# Mutating a minibinder against a Holliday junction resolvase

The target is a Holliday junction resolvase from Acetobacteraceae, or possibly one domain of it. The site combines a helical surface with neighbouring strands and loops.

Target sequence: MVIPGPAKGKGRPRFGGGRVFTDKSTQIAEAWIKHCAINQVGHLNLDGPVSVEMIIDIMPAPSWSKKKREAALAGGLHATGKPDVDNVSKTVLDALNGILWRDDAQVCDLHVRRRYAPVSQTLMVVTPL

Starting minibinder, 63 residues: MSMTERILKSIREFKQILERELREEEAKGSSEQVRDDIRAYLEALEINEEMRATMLEIYRALQ

A model of the two together, with the target as the first chain:
Amino acid sequence: MVIPGPAKGKGRPRFGGGRVFTDKSTQIAEAWIKHCAINQVGHLNLDGPVSVEMIIDIMPAPSWSKKKREAALAGGLHATGKPDVDNVSKTVLDALNGILWRDDAQVCDLHVRRRYAPVSQTLMVVTPL
Amino acid sequence: MSMTERILKSIREFKQILERELREEEAKGSSEQVRDDIRAYLEALEINEEMRATMLEIYRALQ
């Protein structure tokens, strides 16, 4: 299934430090993930152990040179930085509770990677074991 | 309906939801950061929609 748009991690409020992500933006991302799952695969409600494969596509920043964007899209740059892959995966798996499975504790295999791509999106394959 | 058509429909529906949410946050006087987060999400979905709509046009032309 495909979740169009930028990947979002679960943020915690931090006072006096760096930038704070709002609860609203996390709620929007979770609602969107649920919407995508229901409309693309429906309420699967898998009962047993599950394997998840996830690819986080990061669109190169608009400010990048054409040369840098082309190198990134060709696989010449690794997509490091925010949002952290563990935070994104947590947000996605939690949002799918009650839709793909009852509890994301059923996920016993999780493979996540980030890459640059023409558009920001999250791709995932869910396999019952 | 094809998976691409289904995804496009979902993007368009969710953009309408986000536009409503943005208007509500503006009416509340929410922080600029909250409004900017919603706008950034709308822009990202718009880019995704344009790409998928173009791919669908090309696919239909090639049949």
């Amino acid at each position: 299934m495909v979740i169009p748009g930028p990947a979002k991690g679960k943020g915690r409020p931090r006072f006096g430090g760096g930038r704070v992500f709002t609860d609203k933006s996390t709620q929007i991302a979770e609602a969107w993930i649920k919407h995508c799952a229901i409309n693309q695969v429906g309420h699967l409600n898998l009962d047993g152990p599950v394997s998840v494969e996830m690819i986080i596509d990061i669109m190169p920043a608009p400010s990048w040179s054409k040369k840098k964007r082309e190198a990134a899209l060709a696989g010449g740059l690794h997509a490091t930085g925010k949002p952290d892959v563990d935070n994104v995966s947590k947000t996605v798996l939690d949002a799918l509770n009650g839709i793909l499975w009852r509890d994301d504790a059923q996920v016993c295999d999780l493979h996540v990677r980030r890459r640059y791509a023409p558009v920001s999106q999250t791709l995932m394959v869910v396999t019952p074991l | 309906m094809s998976m691409t058509e289904r995804i496009l429909k979902s993007i368009r529906e969710f953009k309408q939801i986000l536009e409503r949410e943005l208007r509500e946050e503006e009416a509340k006087g929410s922080s600029e950061q909250v409004r900017d987060d919603i706008r950034a999400y709308l822009e990202a979905l718009e880019i995704n929609e344009e790409m998928r709509a173009t791919m669908l046009e090309i696919y239909r032309a090639l049949q």

Two binder helices lie across the site, which includes the target's helical K24, I28 and W32, strand residues V2 and P4, and loop residues V119 and S120. Every structure here is a computed model, and every outcome a prediction rather than a measurement. Each step mutates the parent sequence, the best design so far.

## Step 1: I11S

Binder I11 rests against target P4 and W32. What does a small, polar serine do there?

Result: The modelled interface deteriorates sharply. No reliable pose emerges, probably because serine cannot cover those two rings.

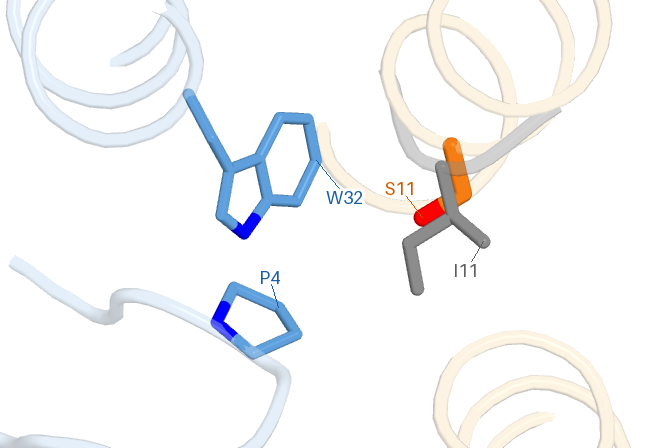
I11S overlaid on the parent's pose near target P4 and W32, with the old side chain gray, the new orange and target residues blue. Throughout, dashed lines are the polar contacts of just the one model drawn; a bond that most other predictions lack is treated as absent in the text.

## Step 2: E21D/I47R

Binder E21 forms a salt bridge with target K24, while I47 touches target M59. How do a shorter acid and an arginine fare?

Result: Predicted affinity falls steeply, and the binder's placement becomes uncertain. Either reduced reach or charge beside methionine could be responsible.

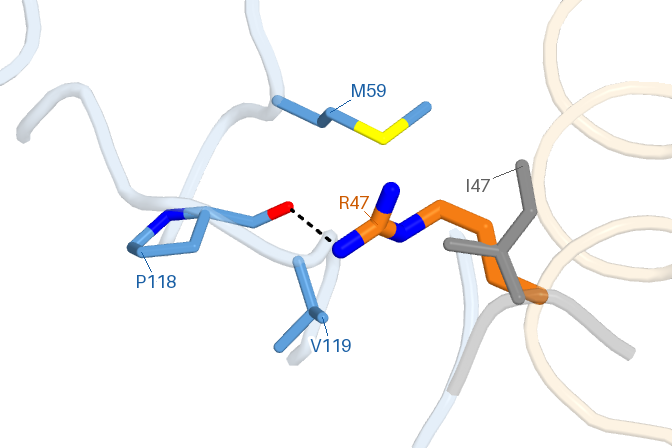
I47R with target M59, P118 and V119.

## Step 3: V34D/Y41K

Binder V34 grazes target T22 and K24, and Y41 leans on target I28 and W32. What if both become charged?

Result: The pair is predicted to be strongly deleterious, with no dependable pose. Lysine may suit the hydrophobic patch poorly, though this step alone cannot separate the mutations.

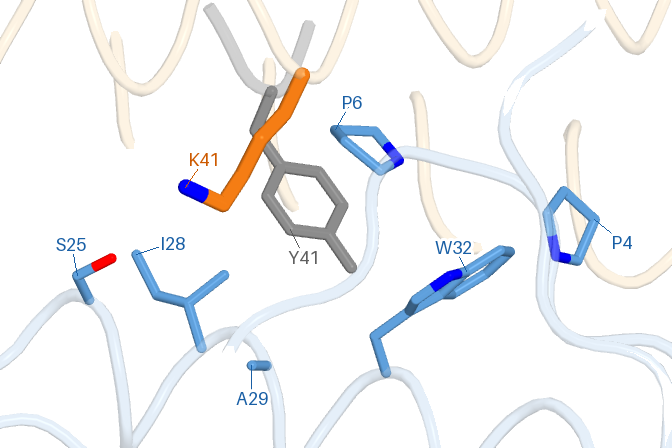
Y41K with target residues including I28, A29 and W32.

## Step 4: I7H

Binder I7 meets target V2. What happens with histidine?

Result: The modelled interface deteriorates badly, leaving no convincing pose. A polar ring is probably a poor partner for valine's methyl groups.

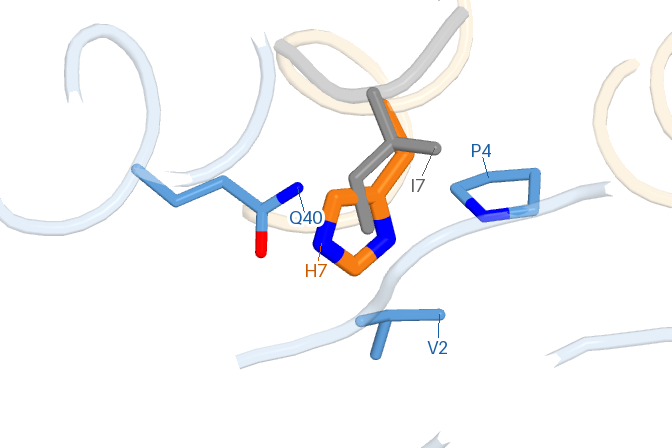
I7H overlaid on the parent's pose near target V2, P4 and Q40.

## Step 5: I11G

What if binder I11, which contacts target P4 and W32, loses its side chain entirely?

Result: Predicted affinity falls, and the pose is unresolved. Lost hydrophobic contact is again plausible, but does not explain why glycine costs less than serine.

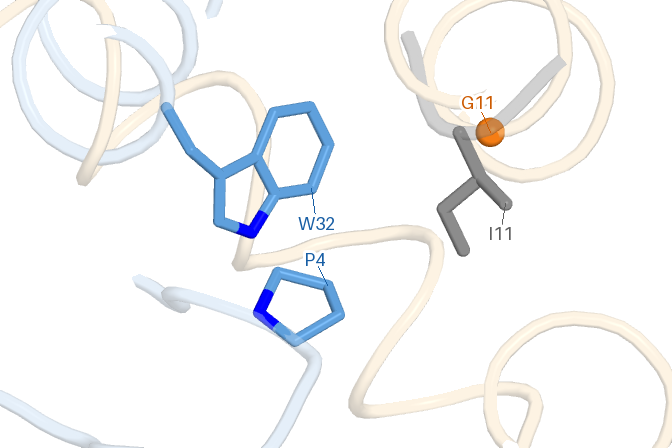
I11G overlaid on the parent's pose near target P4 and W32.

## Step 6: N48R

Binder N48 touches target P4 and V119 and hydrogen-bonds to the target's S120 backbone. How does arginine compare?

Result: The mutation is predicted to be deleterious. The binder cannot be placed reliably, perhaps because arginine is too long to reproduce that bond.

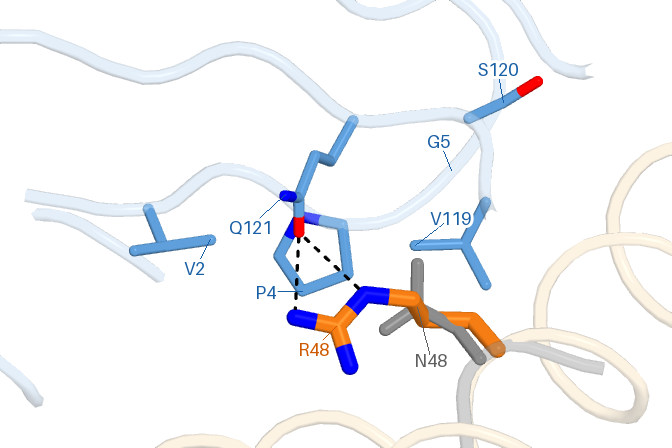
N48R with target residues including P4, V119 and S120.

## Step 7: V34D

Binder V34 only skims target T22 and K24. What does aspartate do on its own?

Result: Predicted affinity rises sharply, and this becomes the parent sequence. D34 forms a salt bridge with target R14 and lies against K24, suggesting that an acid complements this basic patch. Binder D37 also gains a hydrogen bond to the target's S25 backbone. In hindsight, step 3's loss points to Y41K.

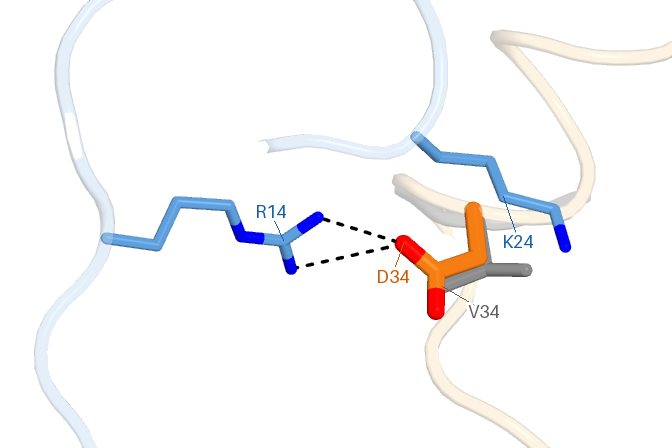
V34D with target R14 and K24, the old binder overlaid on the new pose.

## Step 8: N48V

Binder N48 now contacts target P4 and still bonds to the S120 backbone. What follows from a nonpolar valine?

Result: The modelled interface deteriorates greatly. V48 still touches P4, but its side chain cannot hydrogen-bond, a likely cause. Binder R52 also loses contact with target P4 and V119.

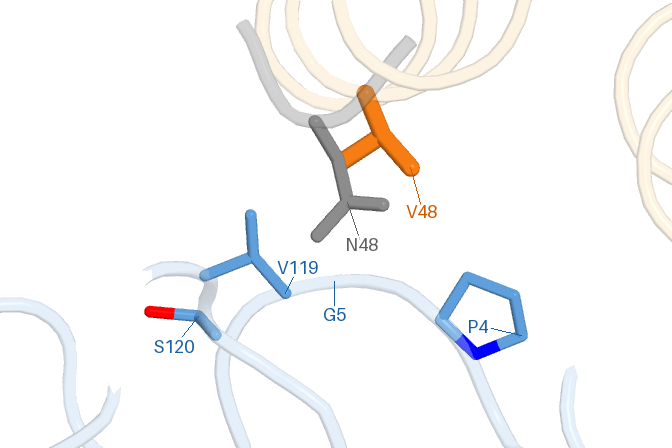
N48V with target P4, G5, V119 and S120.

## Step 9: D34P

Binder D34 pairs with target R14 and touches K24. How does proline fare?

Result: Predicted affinity plunges, with no trustworthy pose. Proline removes the negative charge and may also distort the binder's second helix.

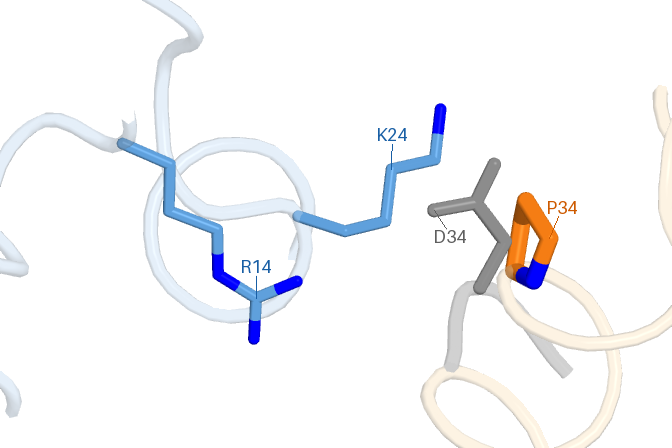
D34P with target R14 and K24.

## Step 10: N48K

What happens when lysine replaces binder N48, beside target P4 and bonded to the S120 backbone?

Result: The swap is predicted to be deleterious. K48 finds no consistent partner, so the missing backbone bond may again matter. Binder E21 also loses its salt bridge to target K24.

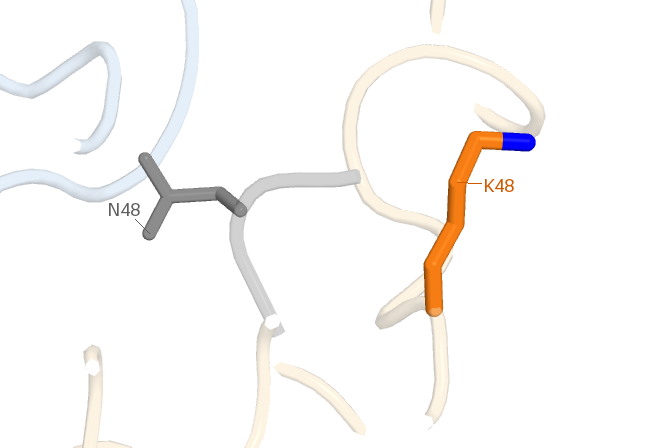
N48K, the old binder overlaid on the new pose, with no target residue near enough to draw.

## Step 11: Y41M/M51Y

Binder Y41 covers target I28, A29 and W32, while M51 brushes target M59, P118 and V119. What if they trade side chains?

Result: The modelled interface improves, and both mutations join the parent sequence. M41 retains target I28 and W32, and Y51 settles against P118 and V119. Flexible methionine plausibly preserves the hydrophobic contact while tyrosine covers more of the loop, but neither earns the credit alone.

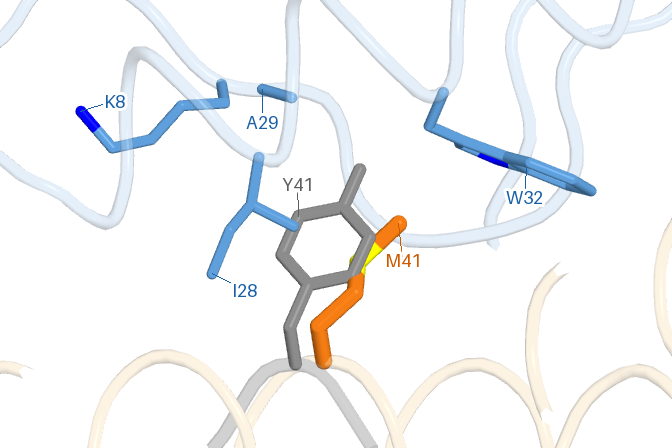
Y41M with target K8, I28, A29 and W32.

## Step 12: S10E/E25V

Binder S10 touches target W32 and hydrogen-bonds through its own backbone to target H35; binder E25 just reaches target K24. What do glutamate and valine change?

Result: Together they are predicted to be highly deleterious. E10 keeps W32 but loses the H35 bond, and V25 makes no lasting contact. Binder I11 also loses W32, hinting that the first helix shifts, though either mutation could be responsible.

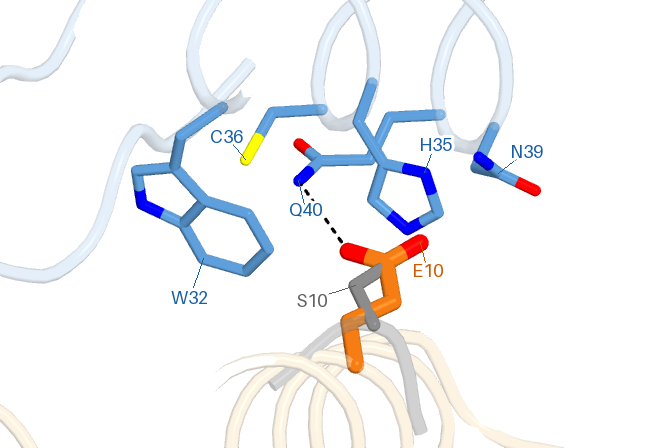
S10E with target residues including W32, H35 and N39.

## Step 13: D34T/N48M

Binder D34 engages target R14 and K24, while N48 meets target P4, V119 and the S120 backbone. How do threonine and methionine compare?

Result: Predicted affinity falls. T34 keeps K24 without the R14 salt bridge, and M48 touches target P4 and G5 without the backbone bond. Either loss might outweigh the new hydrogen bonds from binder S10 and E13 to target N39.

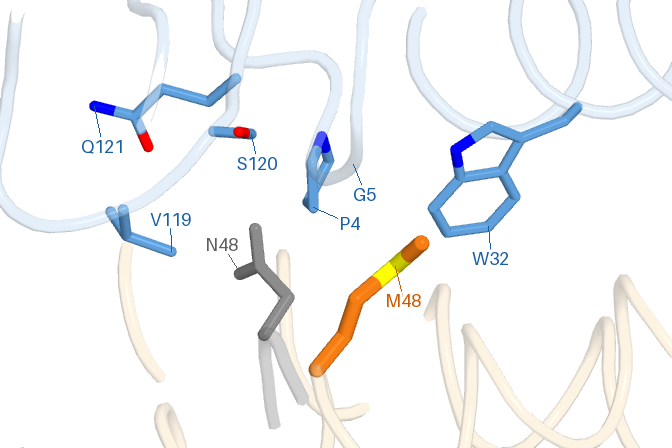
N48M with target residues including P4, G5 and S120.

## Step 14: I11W/I38S

Binder I11 sits against target P4 and W32, and I38 against target K24 and I28. What if one grows and the other shrinks?

Result: The modelled interface deteriorates severely, and no clear pose remains. Tryptophan may crowd its neighbours, serine may leave a gap, or both.

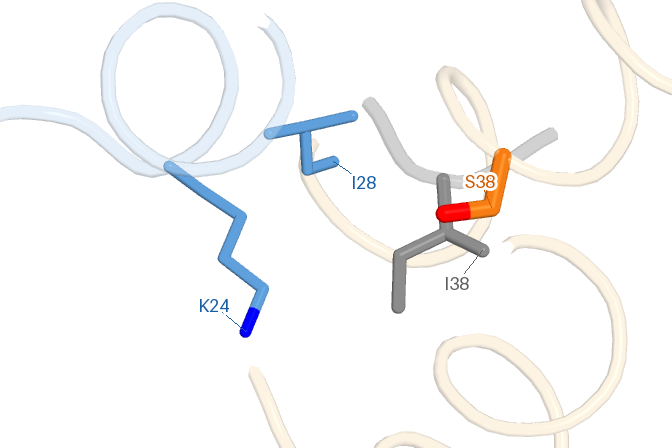
I38S overlaid on the parent's pose near target K24 and I28.

## Step 15: I7V/A44Y

Binder I7 contacts target V2, and A44 contacts target P6. What comes of trimming the first and enlarging the second?

Result: The combination is predicted to be deleterious. V7 reaches target V2 and P4, and Y44 keeps P6. Binder I47 loses target M59, but the contacts offer no clear explanation.

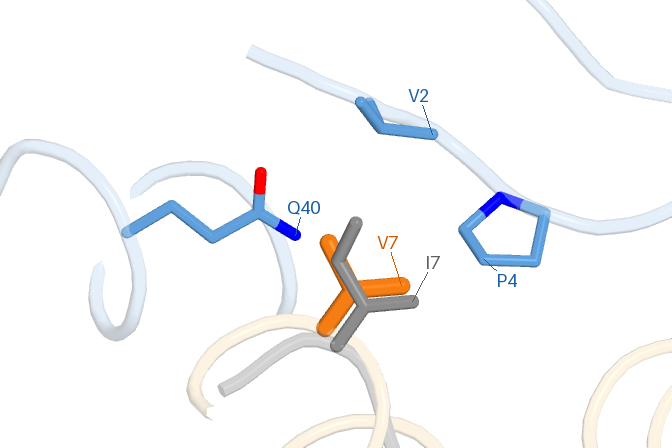
I7V with target V2, P4 and Q40.

## Step 16: R6I/N48Q

Binder R6 touches target Q40, while N48 meets target P4 and V119 and bonds to the S120 backbone. What do isoleucine and glutamine bring?

Result: The pair is predicted to be beneficial, and both mutations are kept. I6 lies against target N39 and Q40. Q48 touches target P4 and G5 and preserves the S120 bond, while binder S10 and E13 gain hydrogen bonds to target N39 and H35, respectively. Retaining an amide probably helps glutamine fit, though neither mutation is tested alone.

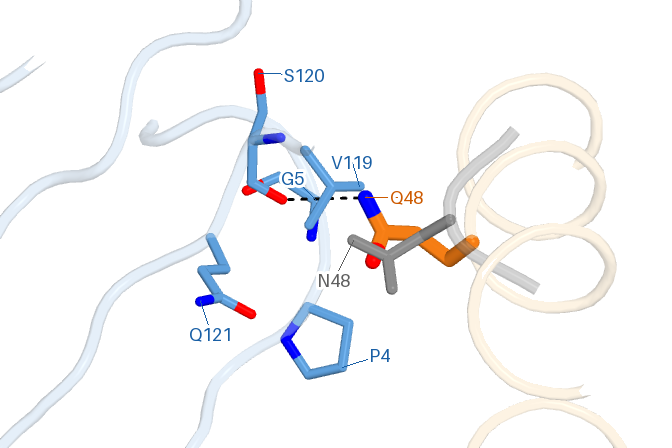
N48Q with target P4, G5, V119, S120 and Q121.

## The final design

The best design carries R6I/V34D/Y41M/N48Q/M51Y, and its predicted affinity is far above that of the start.

Final sequence: MSMTEIILKSIREFKQILERELREEEAKGSSEQDRDDIRAMLEALEIQEEYRATMLEIYRALQ

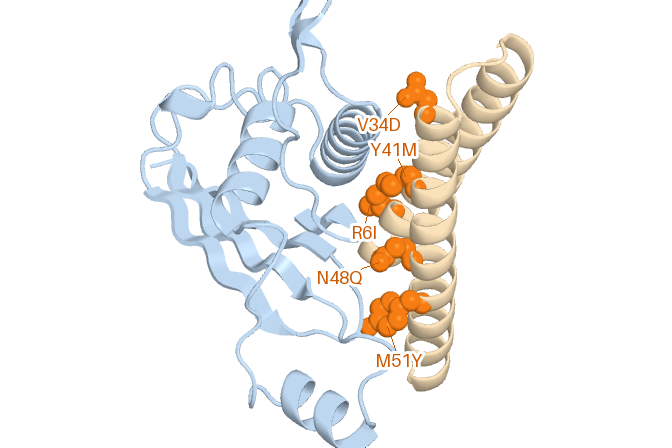
The final complex, with the target pale blue, the binder pale orange and mutated side chains as orange spheres.

## What this target wants from a binder

The predictions favor a hydrophobic centre: binder I7 against target V2, I11 against target P4 and W32, F14 against target A31 and W32, and methionine or tyrosine at binder position 41 against target I28 and W32. Binder I6 and Y51 extend the contact, though each arrives with another mutation.

Around that centre, they favor an amide at binder position 48 that reaches the target's S120 backbone, and aspartate at binder position 34 near target R14 and K24. That aspartate gives the clearest gain, although only its K24 contact persists in the final model.

The models argue against shrinking binder I11, putting histidine at position 7, lysine at 41 or proline at 34, and giving up the amide at 48.